# Designing a minibinder against YqaF

The target is the HTH-type transcriptional regulator YqaF.

Target sequence: MREWLKEIRISKNKTQAEVAESAGISANYYCYIETGARGKPLRQPTAKKIANVLGFDWTQFYKDDEPQKAR

Starting binder: PSEEAMAVVRLFLENNPDVKAEAKKFSPGEMRAFQTLIGFYGRKAQETGDESLLSDENLKKVFSAFVEQLKLAQ

In silico complex, binder last:
């Protein structure tokens, strides 16, 4: 679960469907991304669309995904 | 099944009441199998960039094919 992403979305008072519509992706695909584990792949164009809609730096998707962390 | 697959199935069924009614007939094992199948489509969407693999339109087709397979196994 990408709980940091969920927290941002909720802080902006948006539903998953609203974010998906604004980002130009399906609601099911956004749900898949938000629920997905932090280490799961995410294509950069999709990351940039979501980050633009919610007003954060798209590189945040990749800060916690680095495999070199032990835990 | 993965957490993301289970969540997508939940959202899909909530948005499609006619499909949800049919899915209520699934055994727990059949539901897990369907969730695993949706997880495959999710992984493919990520690998290929084809977001439509998880669209409601495609998931309805996948659901119908899954139900047909269950009938053939009976």
């Amino acid at each position: 679960m990408r709980e940091w992403l969920k927290e941002i979305r909720i802080s902006k008072n948006k539903t998953q469907a609203e974010v998906a519509e604004s980002a130009g992706i399906s609601a099911n695909y956004y749900c898949y991304i938000e629920t997905g584990a932090r280490g799961k792949p995410l294509r950069q164009p999709t990351a940039k669309k979501i980050a633009n809609v919610l007003g954060f730096d798209w590189t945040q998707f990749y800060k916690d995904d680095e495999p070199q962390k032990a835990r | 099944p993965s957490e993301e697959a289970m969540a997508v199935v939940r959202l899909f069924l909530e948005n499609n009441p006619d499909v949800k009614a049919e899915a209520k007939k699934f055994s727990p094992g059949e539901m897990r199998a369907f969730q695993t199948l949706i997880g495959f489509y999710g992984r493919k969407a990520q690998e290929t960039g084809d977001e439509s693999l998880l669209s409601d339109e495609n998931l309805k087709k996948v659901f119908s094919a899954f139900v047909e397979q269950l009938k053939l196994a009976q």

All structures and binding changes described here are computed predictions, not experimental observations.

## The start of the first helix

The first candidate puts methionine in place of the binder's Glu4 and serine in place of Leu54. In the model, this appears to compromise binding severely relative to the parent, meaning the best design so far. Glu4 rests against the target's Tyr32, Thr35 and Gly36, while Leu54, in a loop, covers the target's Asn28, Tyr29 and Tyr32. The variant cannot be placed reliably, so its contacts are unknown.

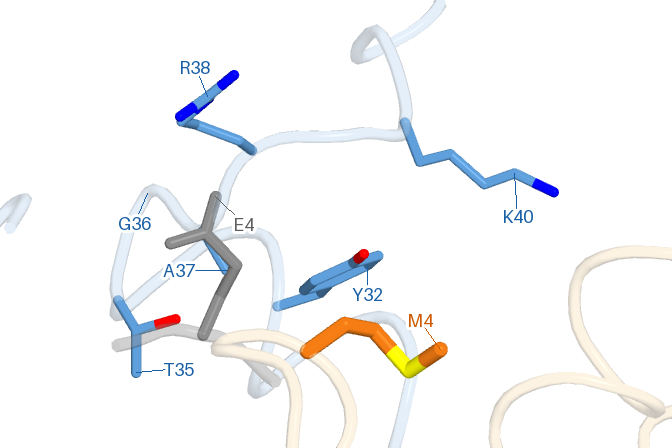
Methionine in place of Glu4 near target Tyr32, Thr35 and Gly36, with the old side chain gray, the new one orange and target residues blue. Dashes in these pictures mark polar contacts in a single prediction; the description keeps to bonds found in a majority of the models.

For glutamine in place of Glu4 and leucine in place of Val8, the predicted verdict is greatly reduced binding. Val8 sits against the target's Asn28, Cys31 and Tyr32. Leucine may be too large there, but no dependable complex emerges to separate the two changes.

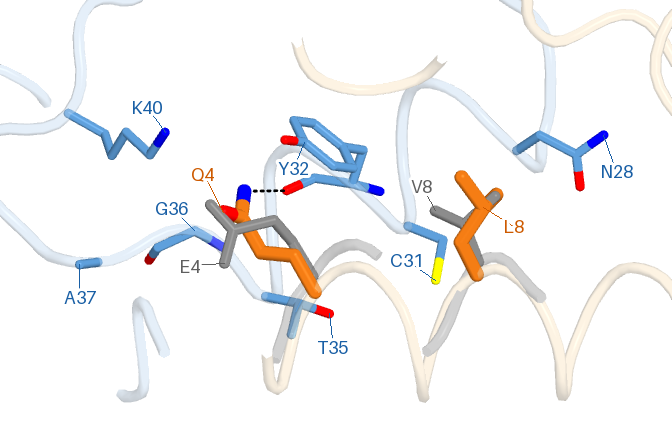
Glutamine in place of Glu4 and leucine in place of Val8, near target Asn28, Cys31, Tyr32 and Thr35.

Giving the parent tyrosine in place of Glu3 and histidine in place of Glu4 is predicted to loosen its grip sharply. Both glutamates lie by the target's Thr35, though Glu3 only grazes it. Two rings might crowd this end of the helix, but their placement is too uncertain to tell.

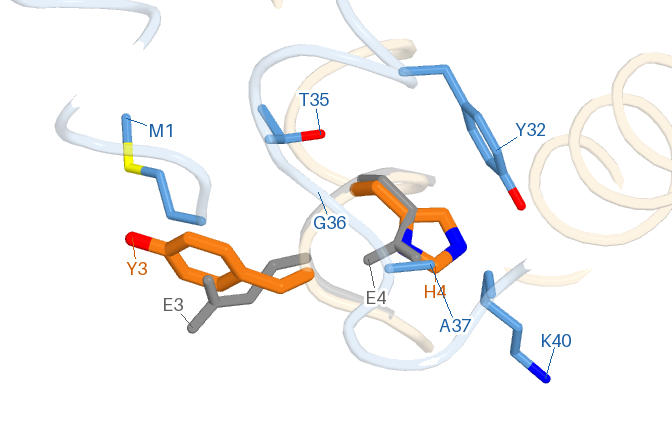
Tyrosine in place of Glu3 and histidine in place of Glu4, near target Met1, Tyr32 and Thr35.

When aspartate in place of Glu4 and tyrosine in place of Gly49 are modeled, the complex is destabilized. Asp4 keeps the old contacts and adds a salt bridge to the target's Lys40. In the loop, Tyr49 leans on the target's Arg43, which glycine hardly reached. These apparent gains do not explain the loss.

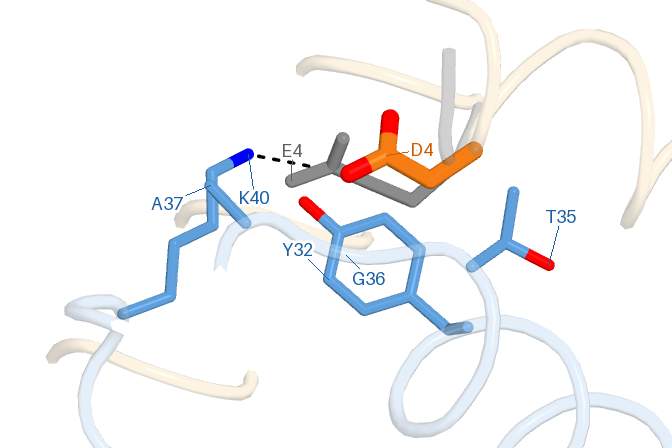
Aspartate in place of Glu4, near target Tyr32, Thr35 and Lys40.

## The loop and the surrounding helices

In simulations, the candidate with lysine in place of Glu51 and valine in place of Leu59 binds far less favorably than the parent. Glu51, in the loop, lies against the target's Ile25 and Tyr29, while Leu59, in the fourth helix, brushes the target's Asn28. No reliable structure results, but a positive charge near the target's Lys49 could be repelled.

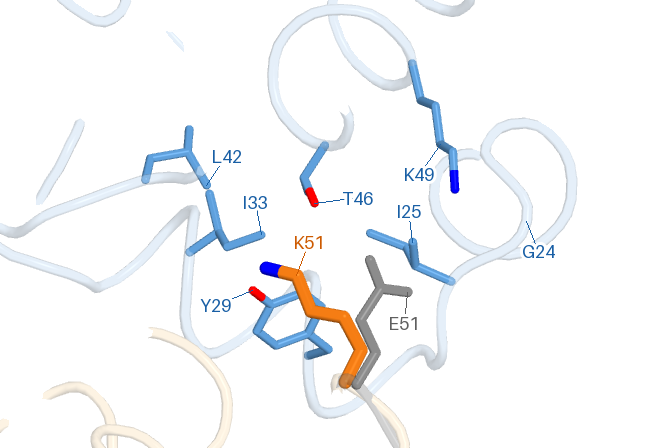
Lysine in place of Glu51, laid onto the parent's pose near target Ile25, Tyr29 and Lys49.

Relative to the parent, glutamate in place of Leu11 and glutamine in place of Glu51 make the predicted interaction much weaker. Leu11, in the first helix, meets a small nonpolar patch formed by the target's Ala27 and Cys31. Burying a charge there would probably be costly, although the model offers no trustworthy arrangement to inspect.

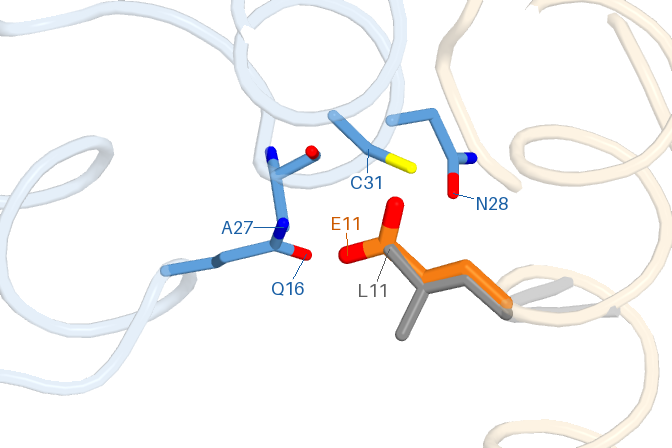
Glutamate in place of Leu11, laid onto the parent's pose near target Ala27 and Cys31.

According to the model, lysine in place of both Glu4 and Gln46 appears to compromise binding badly. Gln46, in the third helix, touches the target's Tyr32 and hydrogen bonds to the backbone of its Pro41. Long, charged side chains may suit neither site, but the new contacts remain unresolved.

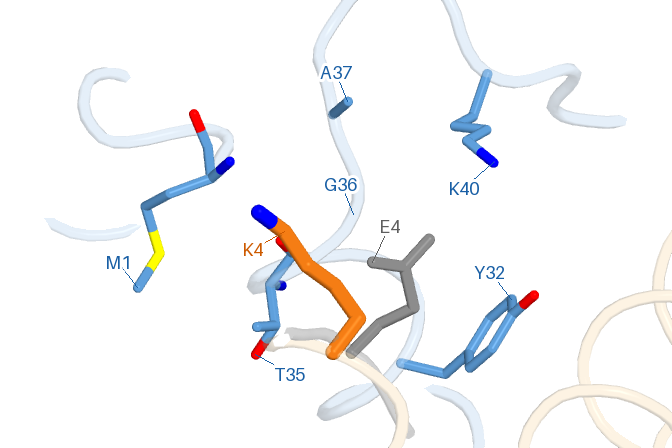
Lysine in place of Glu4, laid onto the parent's pose near target Tyr32, Thr35 and Lys40.

For alanine in place of Glu4 and asparagine in place of Gln46, the computed verdict is improved binding. Ala4 still touches the target's Tyr32 and Thr35. Asn46, one carbon shorter than glutamine, leaves the target's Tyr32 but keeps the bond to Pro41, nestles against that proline and gains a hydrogen bond to the target's Tyr29.

Elsewhere, the binder's Glu3 settles against target Thr35, and its Glu51 forms a salt bridge with target Lys49. Shorter side chains may let the binder seat better, though neither change can be credited alone. This candidate becomes the parent.

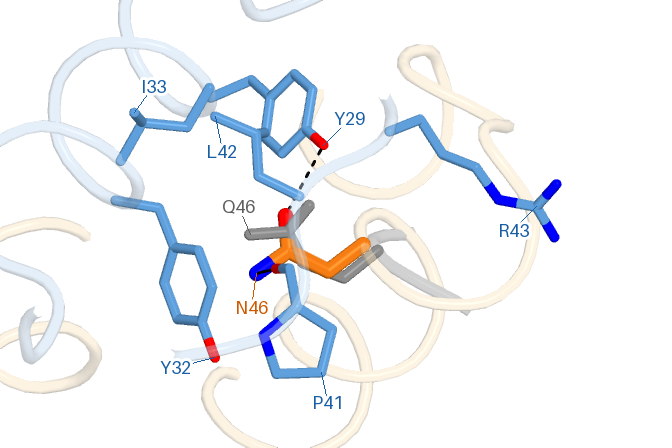
Asparagine in place of Gln46, near target Tyr29, Tyr32 and Pro41.

Giving this parent methionine in place of Leu54 and asparagine in place of Asp56 improves its predicted grip. Met54 stays against the target's Tyr29 and Tyr32, and its backbone hydrogen bonding now reaches the target's Ser26 as well as Asn28. Asn56, in the fourth helix, loses aspartate's bond to that asparagine, while the binder's Ala45 and Asn46 gain backbone hydrogen bonds to target Tyr29. Flexible methionine may help the loop settle over the rings, but it is not tested alone. Both changes are carried forward.

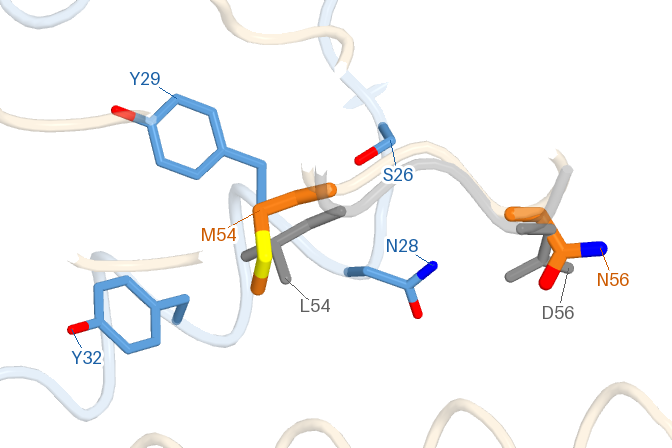
Methionine in place of Leu54 and asparagine in place of Asp56, near target Ser26, Asn28, Tyr29 and Tyr32.

## Along the third helix

When lysine in place of the binder's Gly42 and glutamine in place of its Arg43 are modeled, the complex is strongly destabilized. Gly42 skims the target's Tyr29 and Tyr32, and binder Arg43 makes a backbone hydrogen bond to the latter. There may be no room for lysine beside those rings, though the variant has no clear placement to confirm it.

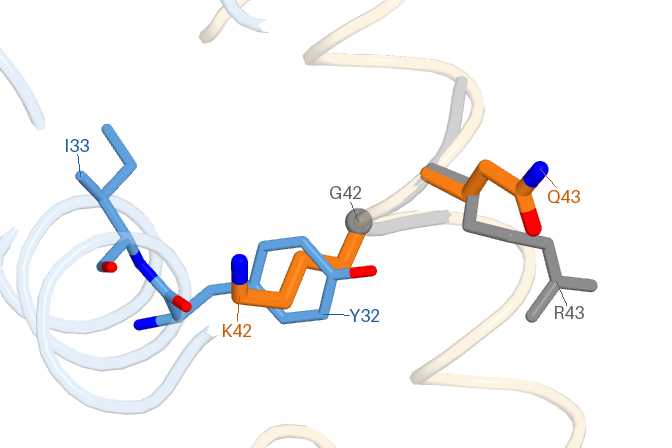
Lysine in place of Gly42 and glutamine in place of binder Arg43, laid onto the parent's pose near target Tyr32 and Ile33.

Compared with the parent, tyrosine in place of Asn46 and aspartate in place of Glu47 make the computed interaction weaker. Tyr46 hydrogen bonds to the target's Arg2 and the backbone of its Lys40 and Leu42, and Asp47 keeps the backbone bond to target Arg43. However, asparagine's bonds to target Tyr29 and Pro41 disappear, and they may be worth more than their replacements.

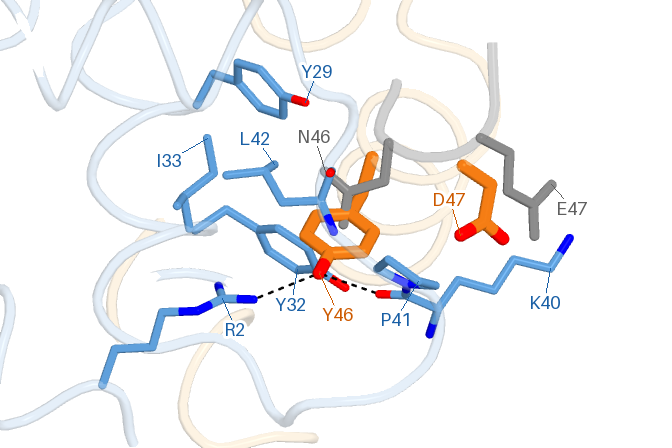
Tyrosine in place of Asn46 and aspartate in place of Glu47, near target Arg2, Tyr29, Lys40 and Pro41.

In the model, aspartate in place of Glu3 with leucine in place of the binder's Arg43 appears to compromise binding. Glu3 lies against the target's Met1 in this parent, whereas Asp3 only grazes target Thr35. Backbone hydrogen bonds are lost from binder position 43 to target Tyr32 and from Asn46 to target Tyr29, suggesting a less well seated third helix.

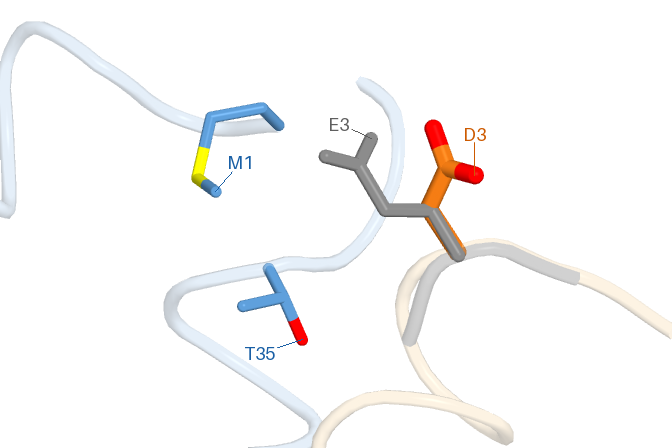
Aspartate in place of Glu3, near target Met1 and Thr35.

For arginine in place of Glu47 and aspartate in place of Glu51, the predicted verdict is essentially unchanged binding. Arg47 retains the backbone bond to the target's Arg43, which may be why the charge reversal is tolerated. Asp51 trades glutamate's links to target Thr46 and Lys49 for a hydrogen bond to the backbone of target Ser26. The parent stays.

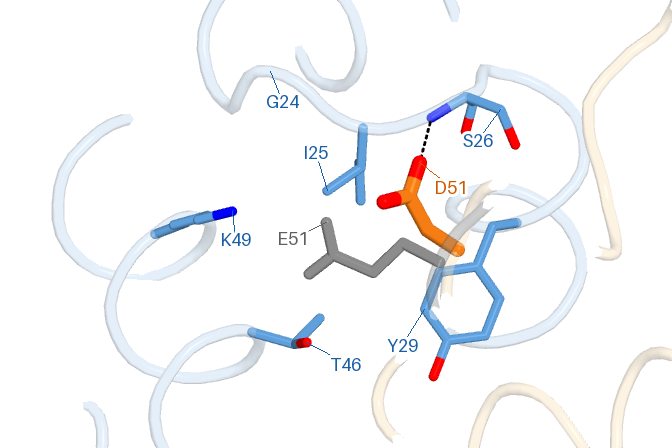
Aspartate in place of Glu51, near target Ser26, Thr46 and Lys49.

## The first helix's face and the loop

Giving the parent threonine in place of Val8 and arginine in place of Lys60 tightens its predicted grip. Threonine resembles valine in size but is more polar, and it stays against the target's Asn28 while leaving Cys31 and Tyr32. Arg60, in the fourth helix, makes no lasting contact with the target, just like the lysine. The binder's Gly39 gains a backbone hydrogen bond to target Tyr32, so the benefit may be indirect. This pair enters the parent.

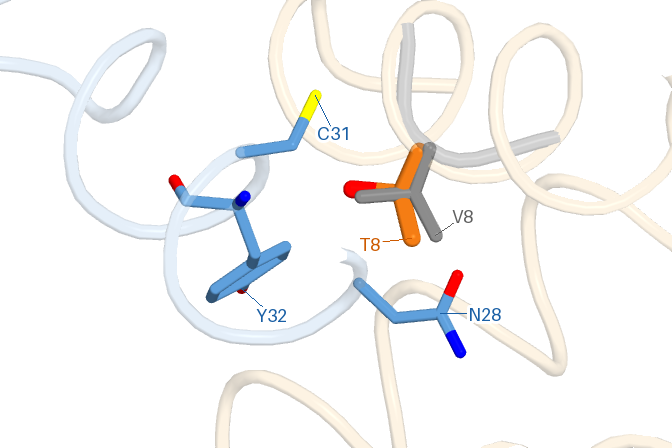
Threonine in place of Val8, near target Asn28, Cys31 and Tyr32.

When valine in place of Leu11 and glutamine in place of Glu51 are modeled, the complex is greatly destabilized and its geometry becomes uncertain. Valine may be too short to cover the target's Ala27 and Cys31, and neutral glutamine cannot keep the salt bridge to target Lys49.

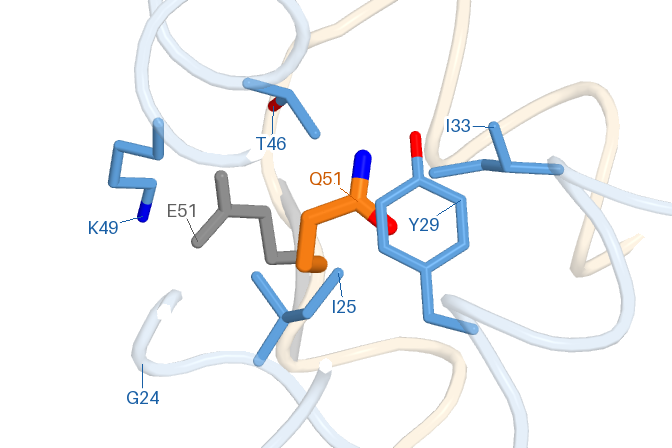
Glutamine in place of Glu51, laid onto the parent's pose near target Tyr29, Thr46 and Lys49.

In simulations, the candidate with phenylalanine in place of Leu11 and proline in place of Leu59 binds much less favorably than the parent. Phe11 still covers the target's Ala27 and Cys31 and also reaches Asn28. Pro59 largely gives up leucine's contact with that asparagine, and the bond from binder Gly39 to target Tyr32 is lost. Proline may disrupt the fourth helix, so the ring is not necessarily to blame.

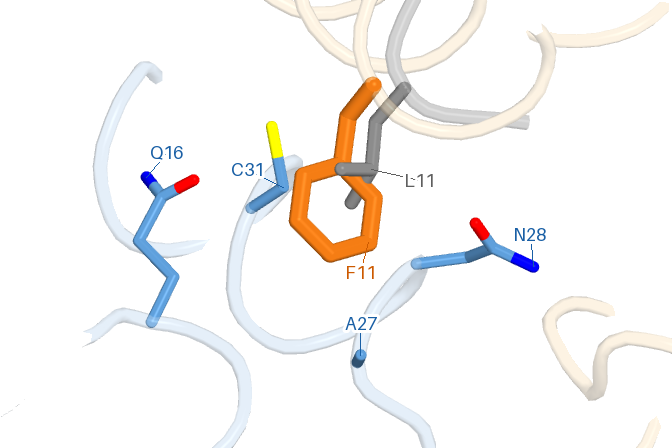
Phenylalanine in place of Leu11, near target Ala27, Asn28 and Cys31.

Relative to the parent, glutamate in place of the binder's Arg43 and glutamine in place of Glu51 leave the predicted interaction about as strong. Glu43 hydrogen bonds to target Tyr32 and forms a salt bridge with target Lys40. Gln51 stays on the target's Ile25 and Tyr29, exchanging its Thr46 and Lys49 for a bond to the backbone of Ser26. Neither change is kept. Glutamine seems tolerable here, which casts suspicion on its earlier partners at position 11, although Glu43 could be masking a cost.

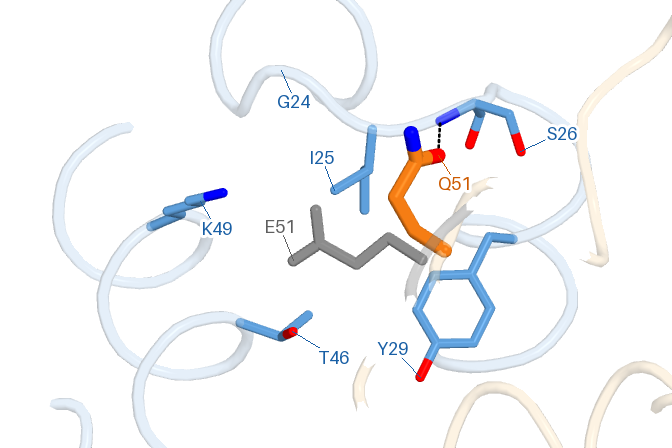
Glutamine in place of Glu51, near target Ile25, Ser26, Tyr29 and Lys49.

According to the model, phenylalanine in place of Ala4 with arginine in place of Glu51 appears to compromise binding heavily. No convincing complex forms. The ring could crowd the target's Tyr32 and Thr35, where alanine fits, and arginine would turn attraction to target Lys49 into repulsion.

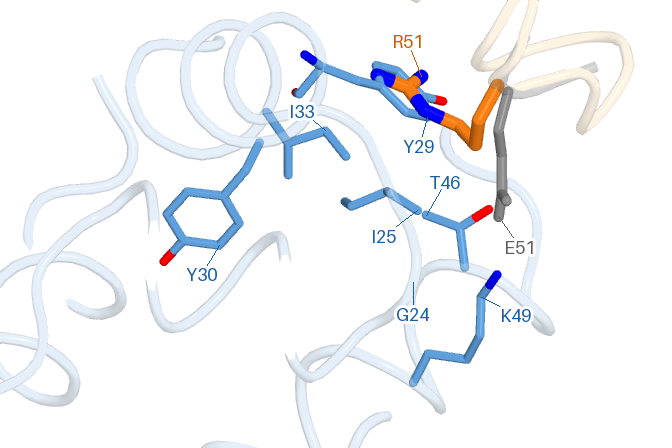
Arginine in place of Glu51, laid onto the parent's pose near target Ile25, Tyr29 and Lys49.

For leucine in place of Ala7 and glutamine in place of Leu11, the computed verdict is sharply reduced binding. Ala7 touches the target's Thr35, but Leu7 lands on its Ala17 and Ala27 instead, suggesting that the binder has shifted. Polar Gln11 loses target Cys31 and scarcely reaches Ala27.

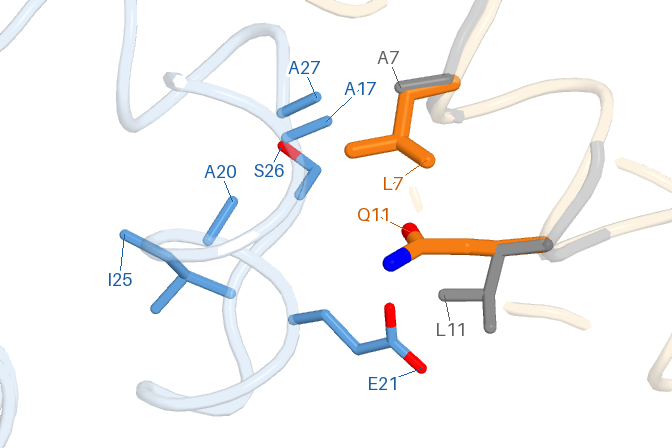
Leucine in place of Ala7 and glutamine in place of Leu11, with the parent laid onto the new pose near target Ala17 and Ala27.

## What YqaF wants from a binder

The best design overall is the candidate that introduces Thr8 and Arg60, on top of Ala4, Asn46, Met54 and Asn56. It is predicted to bind far better than the starting binder, with a confidently modeled interface.

Final binder: PSEAAMATVRLFLENNPDVKAEAKKFSPGEMRAFQTLIGFYGRKANETGDESLMSNENLRKVFSAFVEQLKLAQ

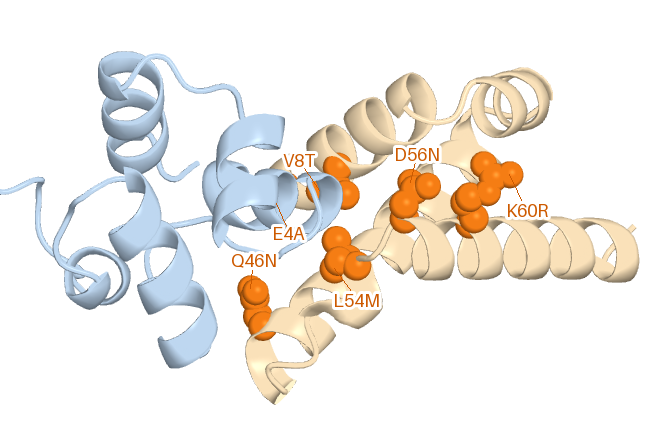
The whole final complex, with the target pale blue, the binder pale orange and side chains that differ from the start as orange spheres.

The predictions favor a binder that surrounds the target's Asn28, Tyr29 and Tyr32. Because changes come in pairs, preferences at single positions are inferences. On the first helix, the favored residues are small at 4 and 7, beside target Thr35, and compact at 8, with leucine at 11 covering target Ala27 and Cys31.

On the third helix, the predictions favor backbone hydrogen bonds to the two tyrosines and a short amide at 46 linking target Tyr29 and Pro41. Binder positions 43 and 47 can accept either charge in the combinations where their hydrogen bonding survives. In the loop, a flexible nonpolar side chain suits 54, while 51 accommodates an acid or, in one pairing, glutamine.

The changes to avoid, on these predictions, are positive charge at 51, added bulk at 4, 7, 8 or 42, a large ring at 46, a shorter or polar side chain at 11, and proline within the fourth helix.